The target is a NUDIX domain-containing protein from a Caldilineaceae bacterium, possibly just one domain of it: MNEPEMTTWDGKTVSRTEPHGASIIVYRQNDKVIELLILHRAHADEPNGDWAWTPPSGARYPGEEPADCARRELWEETGLRLDIRYIPRAVQSWYLYAAQAAPHDEIVLDGEHDQYAWAPVAEAVRRCRPAPVSDGIQTVVDALGL

Its site includes a helical stretch bearing D68, R71, R72, W75 and E76, flanked by loop residues such as Y61, R81 and the acidic run from E106 to D110.

The starting binder is an antibody Fv: VH: DVQLQESGPSLVKPSQTLSLTCSVTGDSHKVRVLSWIRKFPGNRLEYMGYVAYSGTTNYNPSLKSRISITRDTSKNQYYLDLNSVTTEDTATYYCANGRLAYWGQGTLVTVSA VL: DIVLTQSPATLSVTPGNSVSLSCRASQSVDIFLHWYQQKSHESPRLLIKYRSIRESGIPSRFSGSGSGTDFTLSINSVETEDFGMYFCQQSYSNNWTFGGGTKLEIK

Predicted structure:
Amino acid sequence: MNEPEMTTWDGKTVSRTEPHGASIIVYRQNDKVIELLILHRAHADEPNGDWAWTPPSGARYPGEEPADCARRELWEETGLRLDIRYIPRAVQSWYLYAAQAAPHDEIVLDGEHDQYAWAPVAEAVRRCRPAPVSDGIQTVVDALGL
Amino acid sequence: DVQLQESGPSLVKPSQTLSLTCSVTGDSHKVRVLSWIRKFPGNRLEYMGYVAYSGTTNYNPSLKSRISITRDTSKNQYYLDLNSVTTEDTATYYCANGRLAYWGQGTLVTVSA
Amino acid sequence: DIVLTQSPATLSVTPGNSVSLSCRASQSVDIFLHWYQQKSHESPRLLIKYRSIRESGIPSRFSGSGSGTDFTLSINSVETEDFGMYFCQQSYSNNWTFGGGTKLEIK
């Protein structure tokens, strides 16, 4: 979910209090390689530009607990229901969570995404732009020693 | 806007296959998962299953031996086949998206000799 | 399967009064509990999603609350257009289930 969207033109109300949303860094161990789940937005301005590839993420509804937001967005965007772990950081406007998937977990995309990839950590950091997105990924990777 | 519309026969004989079509119009790209739900006489709702755009299916275990949900993405149509029906399969059949936020109008199917 | 038990089966109310409808799950469904309204000759209408989030376009007199296994749909100041059936539904397990419904009728 793009960071600056607080209210959509179609009437979706989003929280004005922090955090405004959450990202869920989903990882799996495929043999000896850690892979991260990244999603491609169906209507990205540039196919591989800023905000085109992100981890599962989305805005918080007013009054929604941040962890509930993370679980809801994860399920809505990927079909996954996983245990999530909060990853604290200084930035309070957007919360980060981590979740471990099994190698066989199947991804069922929502209508706002048209592709997904399981990418090695370095590739995920490189493909997910701008810096706030890739910094979030790196924060979780560092916290978990991935 | 997404619109869903069920179509198919209103009367099916026992032991035959019930076959229904769900047509998706409007913003059809927003439907990545298509679900089938039925409502029995007496107001009981039953989730039957879904098919995702990828072709992945998920079926209610009680129907798994008799149900098939498929799609034709070029036509924006989704299909329900329920084999070996009995009078207990008489219900109003609905298609809906994966979050069950958009529903068709429903079609009543009666299973009778 | 996760069983959702709704009570009461029928609730008679005079318009203007407030009501609460109960849905109890046989095991925790976390936040994955949703509420639908179905009026005669209409399709189900999503009212509340994820326990407490009102679907767009739903009047503010509808609200949801609860935790884990015990959920409530509240209708503040019932209006005549609110009469009909109300169903809860869980999406926590891969086999989604509905409650048996509560009929809201005019007293």

Numbering is sequential along each chain. Binder residues are marked heavy or light, and all others belong to the target. Every structure and every effect on binding described here comes from computation, not experiment. Each design edits the baseline, the best design so far.

What does heavy H29M/Y53K do, given that heavy H29 grazes target H43 and G111, while heavy Y53 has no lasting contact?

It is predicted to diminish binding sharply, so the starting baseline stays. No reliable pose emerges to explain why, though the methionine is the likelier cause, since it replaces a residue that touches the target.

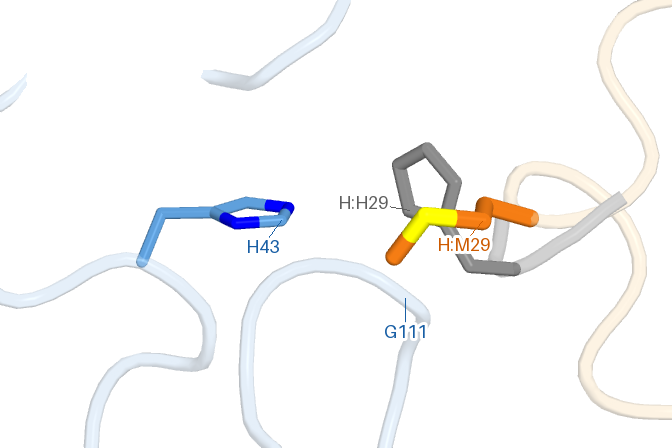
Heavy H29M is shown with target H43 and G111, the old side chain gray, the new one orange and the target blue. Each close-up shows one of several predicted models, with close polar atoms joined by dashes; the text follows the consensus of the predictions, so the two can differ.

How does heavy T56Y with light D30K fare, when the threonine brushes target E106 and the aspartate forms a salt bridge with R71?

The pair is predicted to be very damaging and is dropped. The binder cannot be placed with confidence, but lysine facing R71 plausibly turns attraction into repulsion.

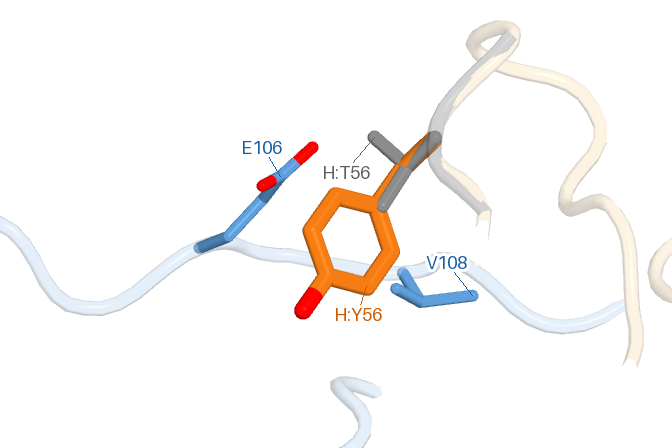
Heavy T56Y is overlaid on the baseline pose beside target E106 and V108.

What follows from heavy K30H/V33W, at CDR-H1 positions that lightly touch target G111 and V108, respectively?

The edits are predicted to be tolerated, without gain, and are not kept. The tryptophan packs against W75 and V108, the histidine finds no steady partner, and heavy R99 loses its salt bridge to D110. Gain and loss may cancel.

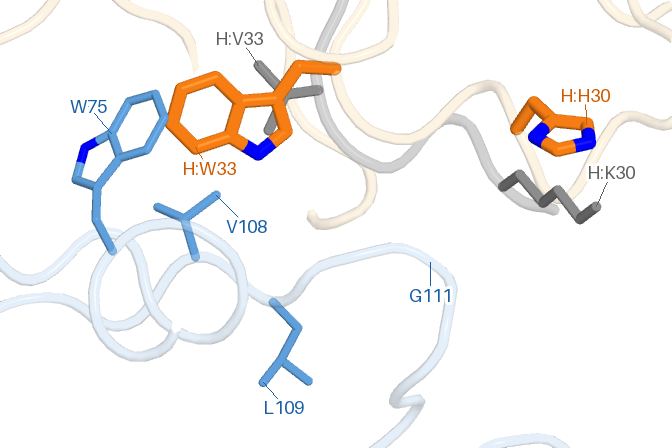
Heavy K30H/V33W appears with target W75, V108, L109 and G111.

What about light D30Y/Y50K, where the aspartate pairs with target R71, and the tyrosine lies against R72, W75 and E76, hydrogen-bonding to the last?

This design is predicted to diminish binding greatly and is set aside. It yields no trustworthy pose; removing a salt bridge and an aromatic surface together probably costs too much grip on the helix.

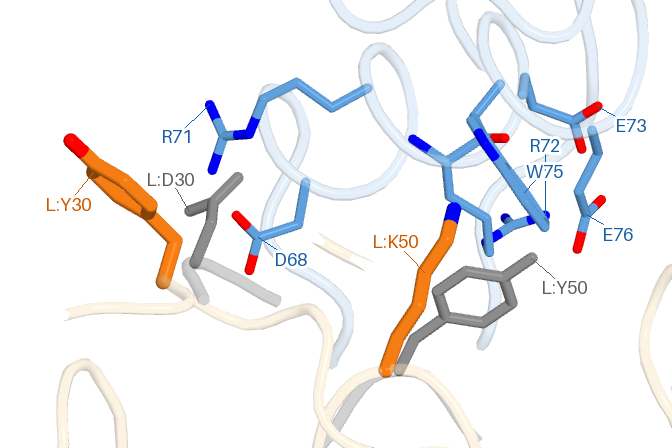
Light D30Y/Y50K is overlaid on the baseline pose with target D68, R71, R72, E73, W75 and E76.

How does heavy Y53K with light W96Y compare, when the old tyrosine has no steady partner and the tryptophan rests on target W75?

The pair is predicted to boost binding and becomes the baseline. Light Y96 still packs against W75, heavy K53 remains unengaged, and heavy R32 gains a hydrogen bond to the D110 backbone. The smaller ring may let the interface settle differently, but neither edit is isolated.

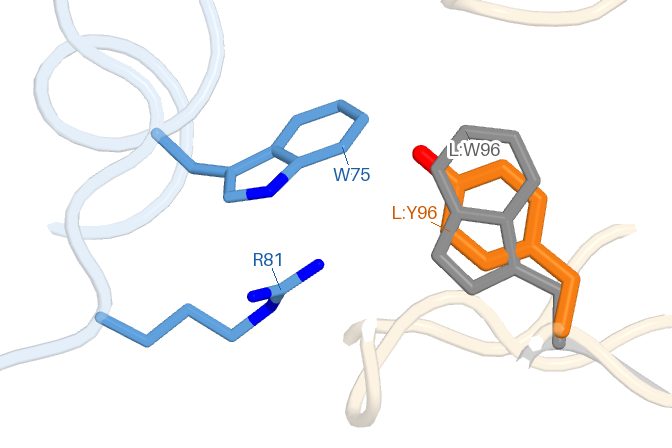
Light W96Y is shown with target W75 and R81.

What happens with light I31H/N94D, given that the isoleucine contacts target D68, R71 and R72, and the asparagine hydrogen-bonds to R81?

The change is predicted to be severely damaging and is discarded. Without a dependable pose the cause is uncertain. Aspartate might seem to suit R81, but a polar histidine ring may fit poorly where isoleucine meets the helix.

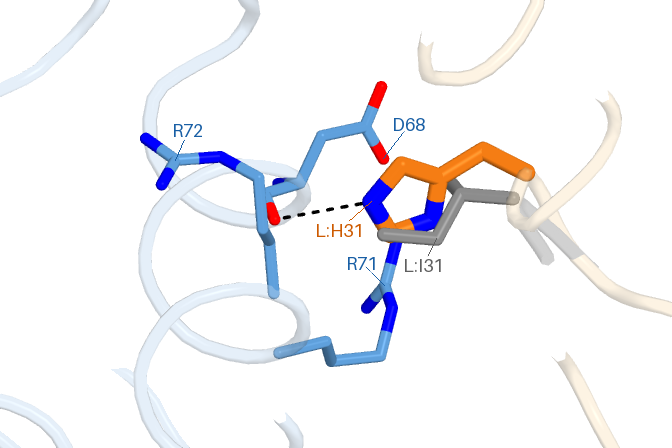
Light I31H appears beside target D68, R71 and R72.

What does light R51K/Y92Q do, when the arginine forms a salt bridge with target D68 and the tyrosine's backbone hydrogen-bonds to R81?

Predicted binding hardly moves, and the baseline stands. Both interactions survive, although heavy R32 loses contact with D114. Lysine keeps the charge, and a backbone bond probably depends little on the side chain.

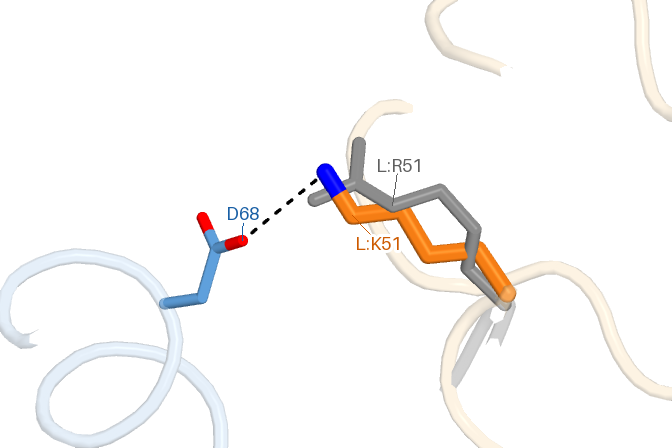
Light R51K is shown with target D68.

How does heavy R32S with light S52K turn out, when the arginine contacts target L109, D110, G111 and D114 and bonds to the D110 and H113 backbones, while the old serine has no stable contact?

The combination is predicted to be advantageous and is carried forward. Heavy S32 touches D110 and hydrogen-bonds to the L109 backbone. Light K52 gains a bond to the G63 backbone and a salt bridge with E65, which may outweigh the lost arginine contacts.

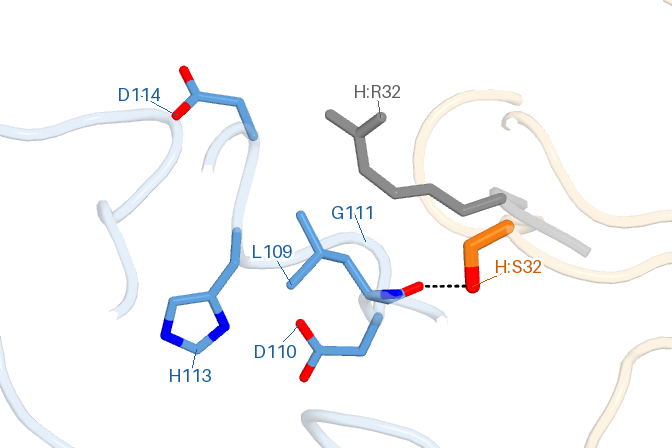
Heavy R32S appears with target L109, D110, G111, H113 and D114.

What comes of light Y50F/S93G, where the tyrosine packs against the target helix and hydrogen-bonds to E76, and the serine skims R81?

This design is predicted to be neutral and is not adopted. Phenylalanine loses the hydrogen bond but still covers R72, W75 and E76, and glycine still skims R81. The ring seems to matter more than its hydroxyl.

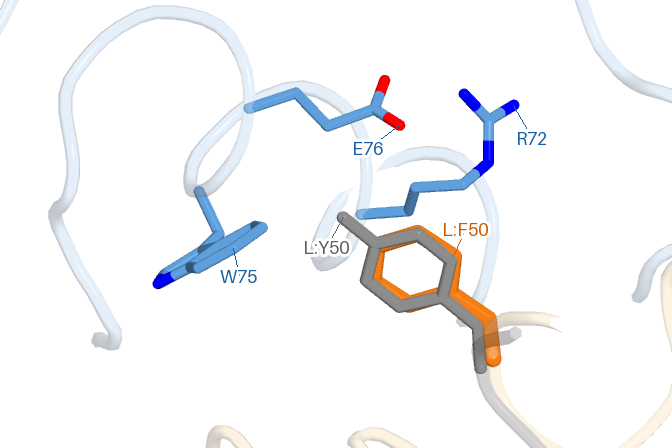
Light Y50F is shown with target R72, W75 and E76.

What is the effect of heavy S32R/G98R, when the serine engages target L109 and D110, and the CDR-H3 glycine holds no contact?

It is predicted to boost binding, making a new baseline. Heavy R32 spans L109, D110, G111, H113 and D114, bonding to the G111 and H113 backbones. Heavy R98 packs against W75 and D110 and bonds to the W75 and V108 backbones. Long, positive hydrogen-bond donors likely suit this acidic region and its backbone carbonyls.

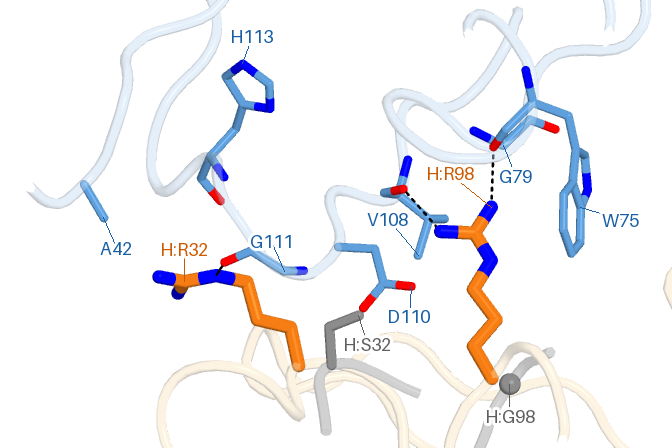
Heavy S32R/G98R appears with target A42, W75, G79, V108, D110, G111 and H113.

How does light D30S/F32L fare, given the aspartate's salt bridge with target R71 and the phenylalanine's packing against W75 and R81?

The pair is predicted to diminish binding and is left behind. Serine only grazes R71, leucine keeps both neighbors, and heavy R98 loses its bond to V108. The missing salt bridge is a likely cause, though leucine may also pack less well.

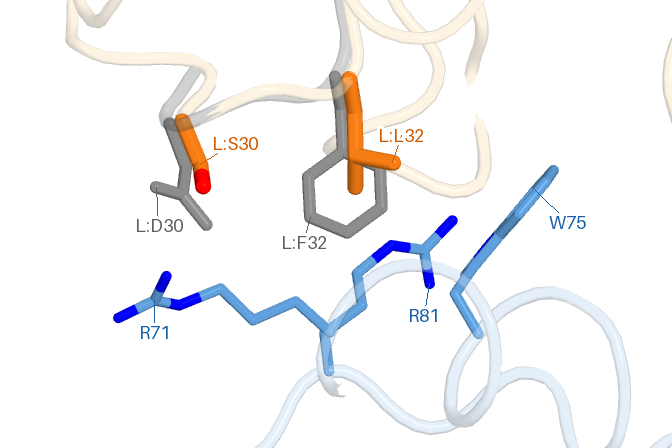
Light D30S/F32L is shown with target R71, W75 and R81.

What about heavy V33K with light S91M, where the valine brushes target V108, L109 and D110, and the serine touches W75 and bonds through its backbone to R81?

Together they are predicted to be highly damaging, so the baseline holds. Lysine packs against V108, methionine keeps the serine's contacts, and light I31 gains R71. However, heavy R32 loses its G111 bond and its packing against H113 and D114, perhaps displaced by the neighboring positive charge.

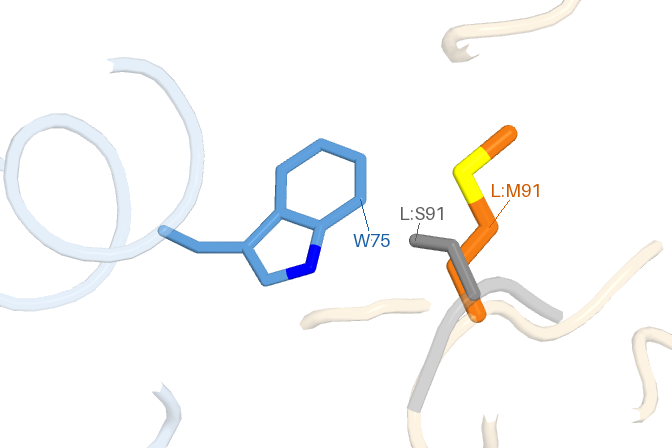
Light S91M appears beside target W75.

What does heavy R98G with light S93T do, when the arginine engages target W75, V108 and D110, and the serine just reaches R81?

The design is predicted to be damaging and is not kept. Glycine makes no lasting contact, while threonine grazes R81 as serine did. Packing of heavy R32 against H113 and light F32 against R81 also disappears. Losing the arginine is the likelier explanation.

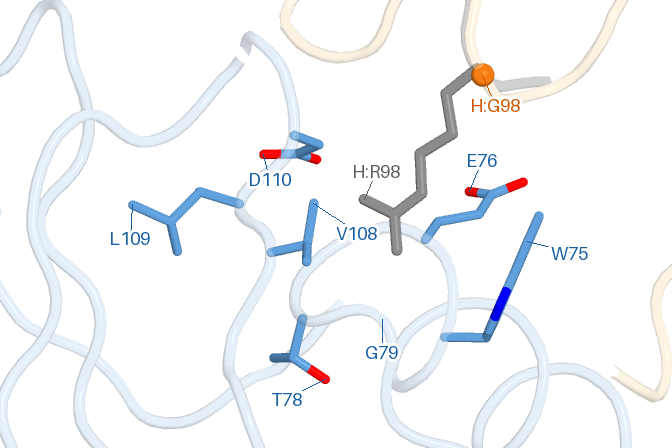
Heavy R98G is shown with target W75, E76, T78, G79 and V108 to D110.

What if heavy R98G, at that same arginine, comes with light I31K, whose isoleucine rests against target D68 and R72?

This pairing is predicted to diminish binding steeply and is rejected. No convincing pose is found. Beyond the missing arginine, lysine may be repelled by R71 and R72, or, like histidine, substitute poorly for nonpolar packing.

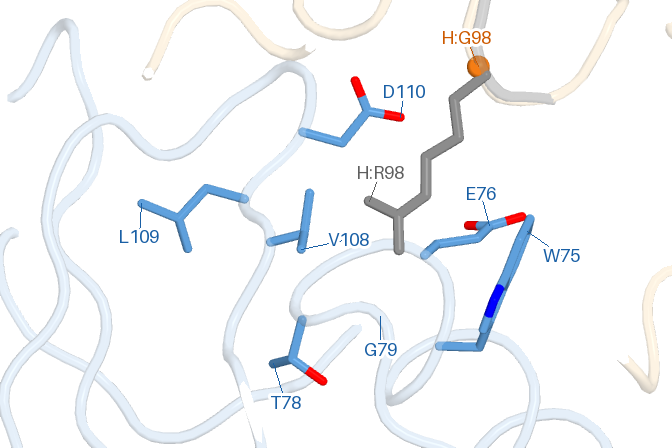
Heavy R98G is overlaid on the baseline pose with target W75, E76, T78, G79 and V108 to D110.

How does light Y50R/N94P compare, when the tyrosine covers target R72, W75 and E76, and the asparagine hydrogen-bonds to R81?

It is predicted to be very damaging, leaving the baseline unchanged. The pose is too uncertain to read. Arginine may be unwelcome beside R72, and proline lacks asparagine's hydrogen-bonding side chain and could distort CDR-L3.

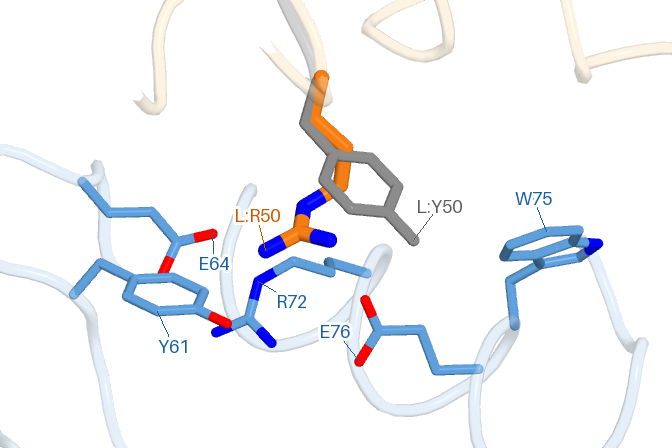
Light Y50R is overlaid on the baseline pose with target Y61, E64, R72, W75 and E76.

What results from heavy H29Y/R98G, where the histidine now packs against target H43 and the arginine links W75 with V108 and D110?

The edits are predicted to diminish binding greatly and are dropped. Tyrosine still meets H43, but glycine is unengaged, and heavy R32 trades its G111 backbone bond for one to D110 and loses packing against H113. The loss exceeds that of heavy R98G with light S93T, suggesting that tyrosine carries its own cost.

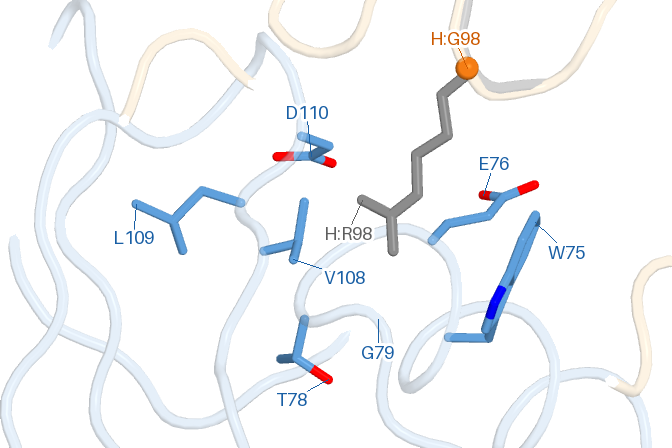
Heavy R98G appears with target W75, E76, T78, G79 and V108 to D110.

The best design carries heavy Y53K/G98R and light S52K/W96Y, and is predicted to bind far better than the start, with a confidently modelled interface: VH: DVQLQESGPSLVKPSQTLSLTCSVTGDSHKVRVLSWIRKFPGNRLEYMGYVAKSGTTNYNPSLKSRISITRDTSKNQYYLDLNSVTTEDTATYYCANRRLAYWGQGTLVTVSA VL: DIVLTQSPATLSVTPGNSVSLSCRASQSVDIFLHWYQQKSHESPRLLIKYRKIRESGIPSRFSGSGSGTDFTLSINSVETEDFGMYFCQQSYSNNYTFGGGTKLEIK

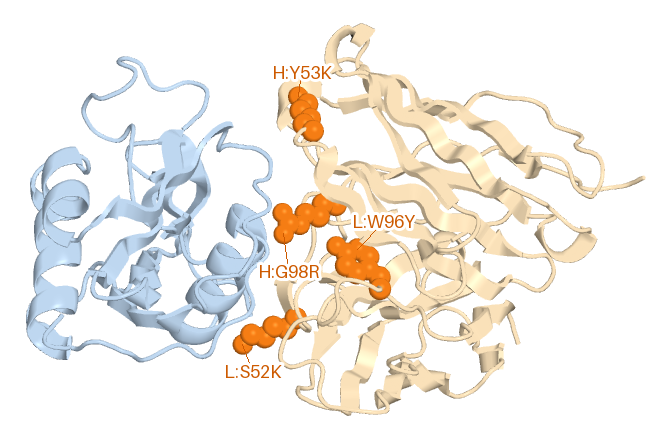
The final complex shows the target in pale blue and the binder in pale orange, with side chains that differ from the start as orange spheres.

The predictions favor arginines at heavy 32, 98 and 99, reaching the target's D110 loop, backbone groups and E76. Along the helix, they favor an acid at light 30 for R71, a nonpolar side chain at light 31, aromatic rings at light 32 and 50 around W75, and arginine or lysine at light 51 for D68. Lysine at light 52 can reach the G63 loop, while light N94 and the backbone of light 91 and 92 hold R81.

They disfavor designs that strip heavy R98, replace heavy H29 or light N94, or put positive charge at light 30, 31 or 50 or heavy 33. Because the edits come in pairs, each single-position preference remains an inference.